# Minibinder mutations against a Derxia translational machinery protein

The target is a translational machinery protein from Derxia, possibly a single domain of it.

Target sequence: MTTFHAVVWLDHAQAHVLHFDADAADATHLKLRGKHARHPQQSDVNAFFADVGNALEDASEVLVTGSSGAAADFAAWARGHRPVLEKKIVGVETLAQPTDNQLVAHARKAFVKLDRFNGTPTPS

Starting binder: SREEEIERLMAYLRARLPPDSLVVVTSSPDPDVADLSVEGAPFDVVERLIAEAYAEGISYRFRLVPN

Predicted starting complex, target first:
Amino acid sequence: MTTFHAVVWLDHAQAHVLHFDADAADATHLKLRGKHARHPQQSDVNAFFADVGNALEDASEVLVTGSSGAAADFAAWARGHRPVLEKKIVGVETLAQPTDNQLVAHARKAFVKLDRFNGTPTPS
Amino acid sequence: SREEEIERLMAYLRARLPPDSLVVVTSSPDPDVADLSVEGAPFDVVERLIAEAYAEGISYRFRLVPN
Repeated sequence: MTTFHAVVWLDHAQAHVLHFDADAADATHLKLRGKHARHPQQSDVNAFFADVGNALEDASEVLVTGSSGAAADFAAWARGHRPVLEKKIVGVETLAQPTDNQLVAHARKAFVKLDRFNGTPTPS
Repeated sequence: SREEEIERLMAYLRARLPPDSLVVVTSSPDPDVADLSVEGAPFDVVERLIAEAYAEGISYRFRLVPN
């Protein structure tokens, strides 16, 4: 599904990427890969962030969420490595790990709130 | 650390709130304080749970904000 909005929840081991519109959502689940995923090297983390970035590229606006510190780390990585994506990031939040349904519901509310302040219409 | 204290509070709240509630933490202008909101739970219930969490040893400061 190619949509206007996406949201991700990530920690340093996994990511849940949701593309959505008013009626539907499509989920992609990503995991950090590497020889010792519990103790990953920086190159493994960078590759994981690249996978997350690739999954987000076709959205126009992106909400980044995650465990404490993880969303900010991804946003900082995107600033250095994916400036087009970074410009699409409309928010960075820390959340207790949600279900996919909770994440989409949260993101729909967040984009409505952001569009009211920004004046940008959203199809959600 | 700050991250550990945030995770401790989020875990504390998640265990004691309805499963469809969502704990959200954002930056505040004060680097020693984080803003906290909870979707799907009454504000006063969350305030009480935060006070209980402080009594159990969470030392990082949180400001409860509306959604």

All structures and binding effects here come from a prediction model and are presumably reasonable estimates, but none is measured.

## The binder's first helix, loops and first strand

What does P19->H do in the binder loop after the first helix? The prediction is about the same, so the starting binder remains the reference, the best design so far. Neither version settles convincingly on the target, leaving no contacts to compare.

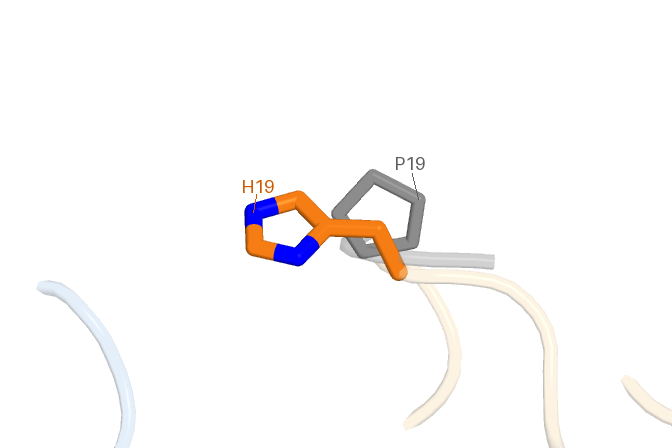
P19->H, with no target residue near enough to draw; close-ups show old side chains in gray, new ones in orange and target residues in blue. In every panel, a dashed line is a polar contact in that particular model; only those that persist from model to model count as bonds in the text.

How does S21->D fare in the same loop? It comes out behind in the prediction and is dropped. It adds a negative charge, but with both placements uncertain, no contact explains the result.

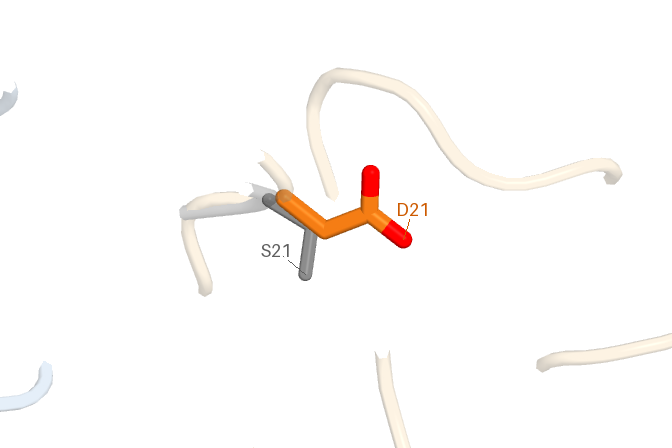
S21->D, with no target residue in range.

What about I6->F in the binder's first helix, with N67->G at its tail? The modelled interaction gets weaker, and the reference stands. The binder still has no reliable position, so neither the aromatic ring nor the flexible glycine can be singled out.

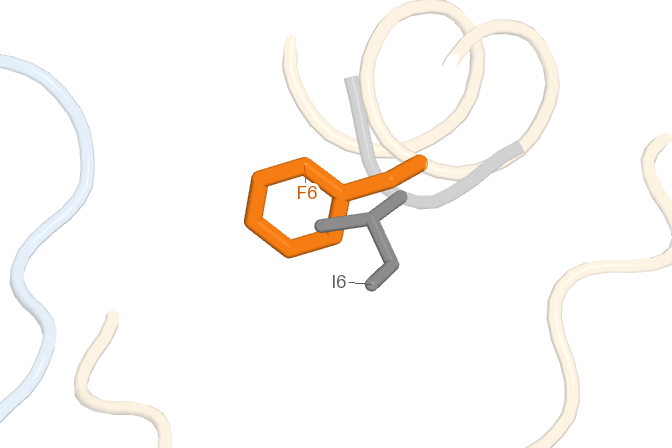
I6->F, with the old binder laid onto the new pose and no target residue in range.

Does L22->I in the binder's first strand matter? The modelled interface improves, making this design the reference. The previously unplaced binder now docks, with I22 brushing target L95, Q102 and H106. Isoleucine branches close to the backbone and generally suits strands, so it may help by steadying this one more than through those light contacts.

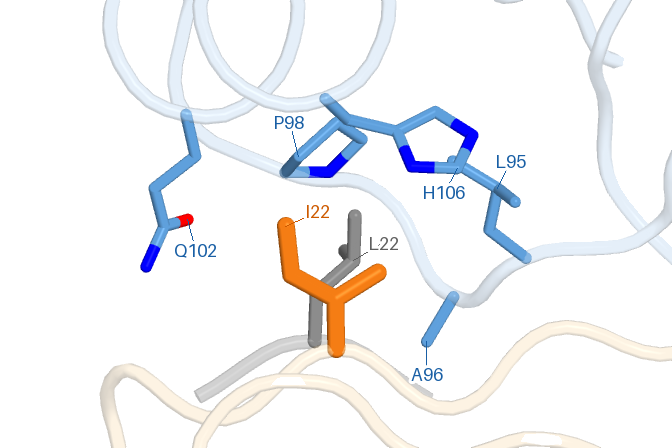
L22->I beside target L95, A96, P98, Q102 and H106.

## Around target S68 and residues 93–96

What happens with I6->T and R14->K, both in the first helix? The pair comes out ahead in the prediction and is kept. Binder I6 only grazed target S68 and T94, whereas T6 rests against S68. Binder K14 gives up the packing R14 had with target A96. A smaller, polar threonine plausibly suits a serine neighbor, though either mutation could account for the gain.

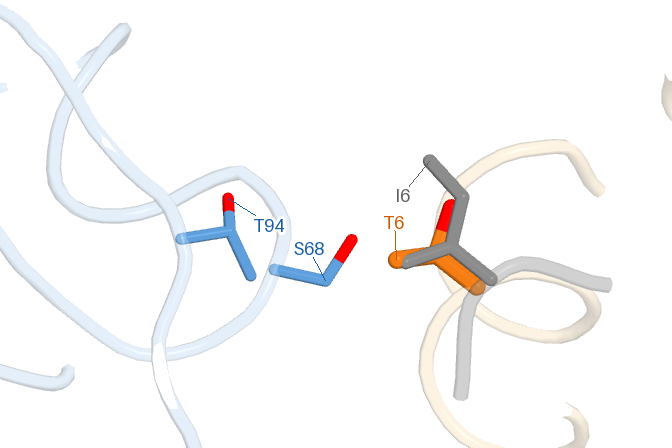
I6->T near target S68 and T94.

How does the binder respond to M10->E in that helix and N67->E at the tail? The modelled interface deteriorates sharply, and both are discarded. Binder M10 lay against target T94, L95 and A96, and N67 just reached target K113; now no dependable binding position remains. Putting a charge on that largely nonpolar patch is a likely cause, but the tail changes too.

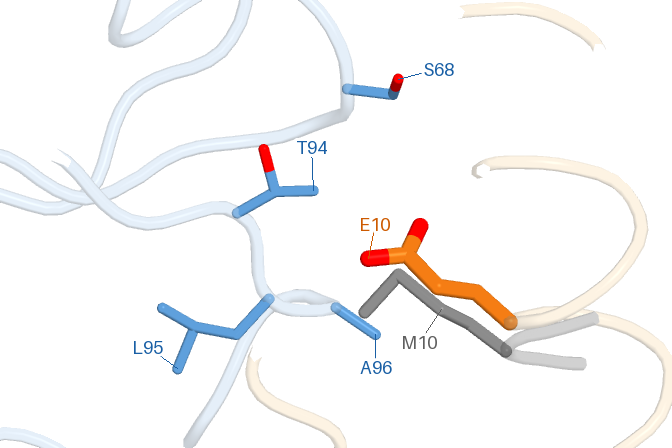
M10->E with target S68, T94, L95 and A96.

What follows from I22->S in the first strand and P66->Q near the tail? The modelled interaction gets much weaker, so the reference is unchanged. The docked arrangement becomes uncertain again. Binder P66 had no lasting target contact, while I22 lightly met target L95, Q102 and H106. Losing isoleucine is the likelier cause, given its earlier effect, although this pair cannot prove it.

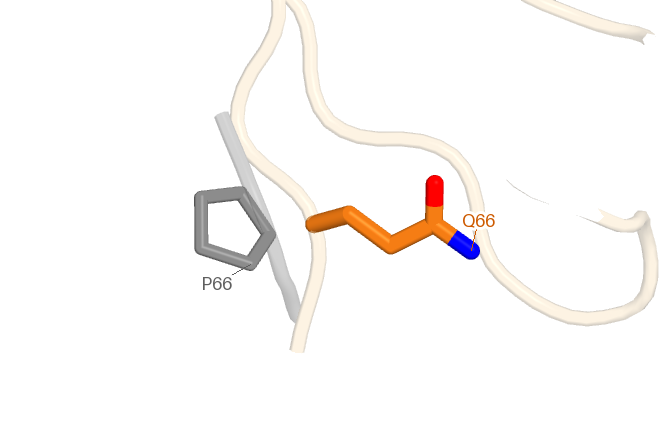
P66->Q, with the variant laid onto the earlier design's pose and no target residue in range.

What is the effect of E3->D and M10->L in the first helix? The modelled interaction gets stronger, and both carry forward. Binder E3 had a backbone hydrogen bond to target S68 and packed against S68 and G69. The shorter D3 concentrates on S68, hydrogen bonding and packing there. Binder L10 keeps methionine's hydrophobic contact with target L95 and A96 but leaves T94. Meanwhile, the backbone of binder P19 gains a hydrogen bond to target Q102. The binder may sit better overall, with the credit undivided.

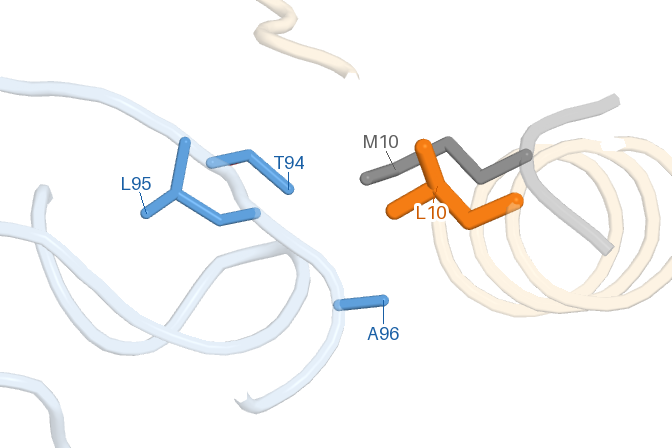
M10->L facing target T94, L95 and A96.

Where do D3->A in the helix and V24->A in the first strand lead? This design falls far behind in the prediction and is set aside. Binder A3 has only a backbone hydrogen bond to target S68, without aspartate's packing. Binder V24 nestled against target E93 and L95, but A24 merely skims E93, T94, L95 and H106. Packing is also lost between binder L10 and target A96, and between binder V25 and target T94. Shrinking both side chains seems to loosen the fit.

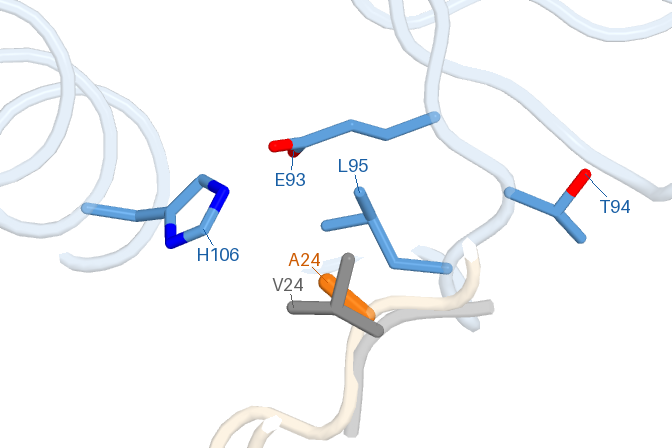
V24->A near target E93, T94, L95 and H106.

## Target K109 and the binder's two neighboring strands

What do E5->D in the first helix and E39->D in the second strand change? The modelled interface improves greatly, giving a new reference. Binder position 5 has no consistent target contact in either form. Binder E39 only brushed target H106 and K109, whereas D39 forms a salt bridge with K109. The shorter acid probably holds its charge better placed for the lysine, though E5->D could contribute indirectly. The gain comes despite binder V24 losing its packing with target L95.

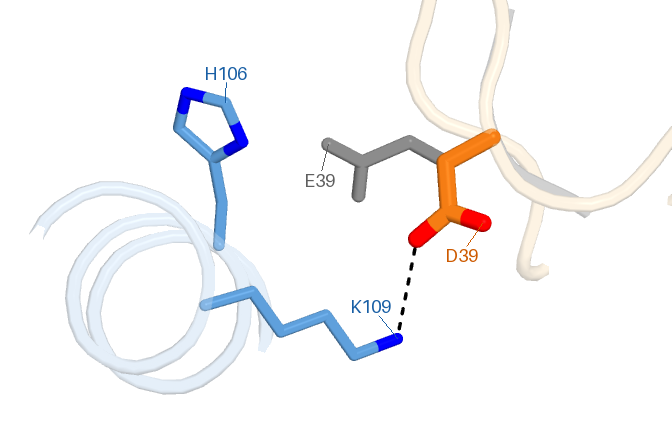
E39->D beside target H106 and K109.

How do V23->I and D39->S fare in these two binder strands? The modelled interaction gets far weaker, and neither is kept. Binder V23 grazed target T94 and L95; I23 packs against target A96 and shares a backbone hydrogen bond with it. Binder I22 and V24 gain packing with target Q102 and L95, respectively, while binder L10 loses L95. Uncharged S39, however, cannot form the salt bridge to target K109 and loses steady contact altogether. That loss may outweigh the additions.

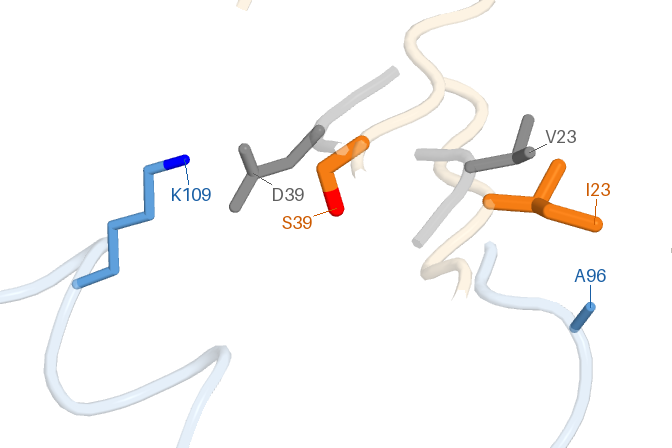
V23->I and D39->S with target A96 and K109.

And T6->V together with D39->Y? The design comes out behind in the prediction, leaving the reference in place. Binder V6, similar in shape to threonine, still packs against target S68. Binder Y39 loses the bridge to target K109 and finds no lasting partner. This again suggests that charge matters at 39, though the missing hydroxyl at 6 may also count.

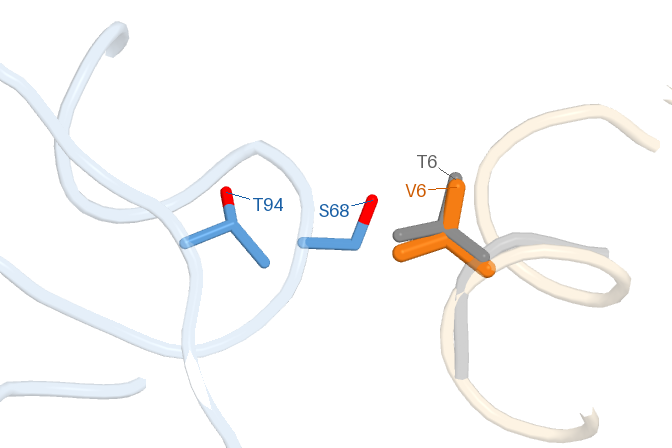
T6->V near target S68 and T94.

## The helix face and its surroundings

What comes of E7->D in the first helix and V25->K in the first strand? The modelled interface deteriorates badly, and the pair is rejected. Binder D7, like E7, packs against target S68 and hydrogen bonds to its backbone. Binder K25 keeps the backbone pairing with target T94 and adds packing there. Binder L10, K14 and I22 gain packing with target T94, A96 and L95, respectively, while binder T26 loses target E93. These contacts do not explain so large a drop.

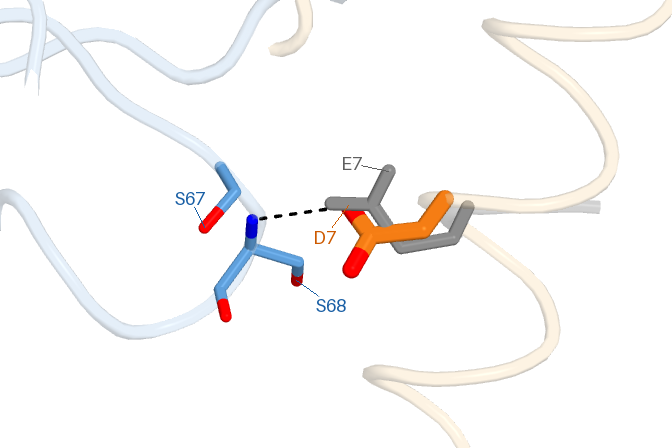
E7->D beside target S67 and S68.

Does P19->Q in the binder loop make a difference? The modelled interaction is essentially unchanged, and proline stays. Both residues hydrogen bond to target Q102 through their backbone, which may be why the side chain matters little.

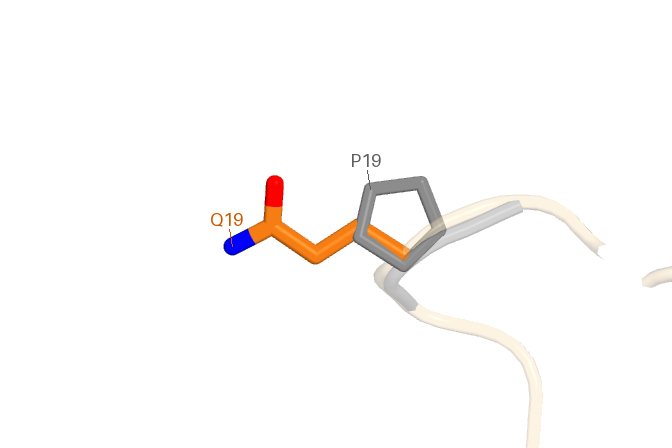
P19->Q, with no target residue in range.

What does E7->I do on its own? The modelled interaction gets much weaker, so E7 is retained. Binder I7 still packs against target S68, but its hydrocarbon side chain cannot make glutamate's hydrogen bond to that residue's backbone. This polar link appears important, although the design with D7 and K25 shows that keeping it is no guarantee.

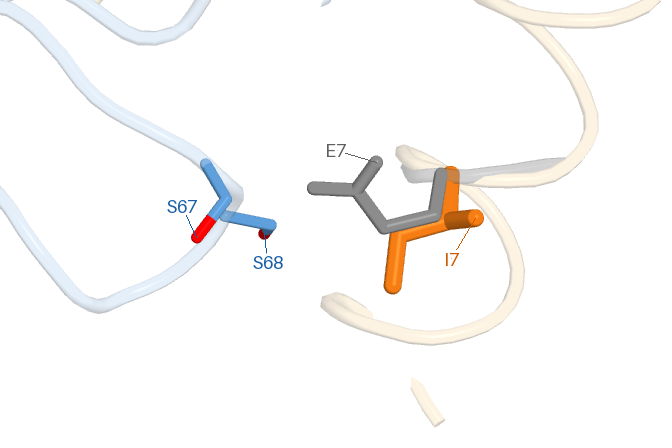
E7->I beside target S67 and S68.

How about L9->I in the first helix with S59->K in a binder loop? The design comes out about level in the prediction, and the reference is kept. Neither position holds a target contact before or after, consistent with the lack of change.

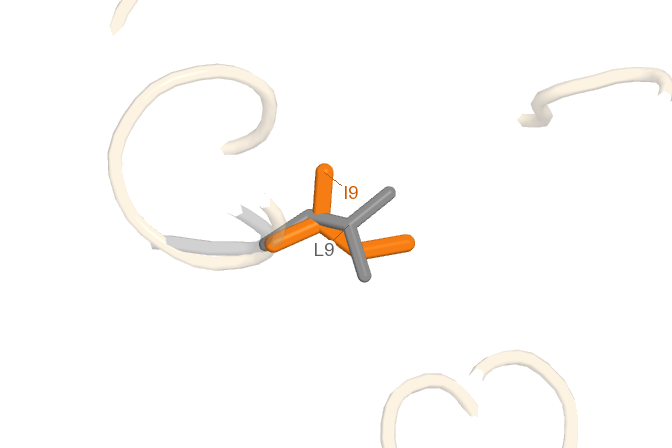
L9->I, with no target residue in range.

## What the target wants from a binder

The best design carries E3->D, E5->D, I6->T, M10->L, R14->K, L22->I and E39->D. It comes out far ahead of the start in the prediction, with a confidently modelled interface.

Final binder: SRDEDTERLLAYLKARLPPDSIVVVTSSPDPDVADLSVDGAPFDVVERLIAEAYAEGISYRFRLVPN

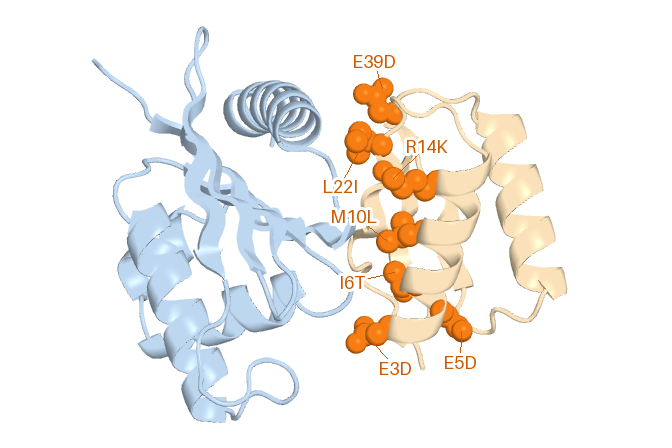
The final complex, with the target pale blue, the binder pale orange and side chains that differ from the start as orange spheres.

Around target S68, the predictions favor polar side chains: binder D3 and E7 hydrogen bond and pack there, alongside compact T6. Against target L95, they favor a hydrophobic residue such as binder L10.

Along the binder's first strand, they favor branched side chains. I22 rests on target H106, V24 and T26 rest on target E93, and V25 pairs its backbone with target T94. Nearby, binder P19 reaches target Q102 through its backbone and tolerates glutamine. Opposite target K109, the preferred residue is a short acid, binder D39.

The clearest thing to avoid is replacing binder E7 with a hydrophobic residue like isoleucine. Paired mutations also argue, less directly, against a charge at binder position 10, small side chains at 22 or 24, alanine at 3, an uncharged residue at 39, and D7 combined with K25. Extra contacts alone do not ensure stronger predicted binding.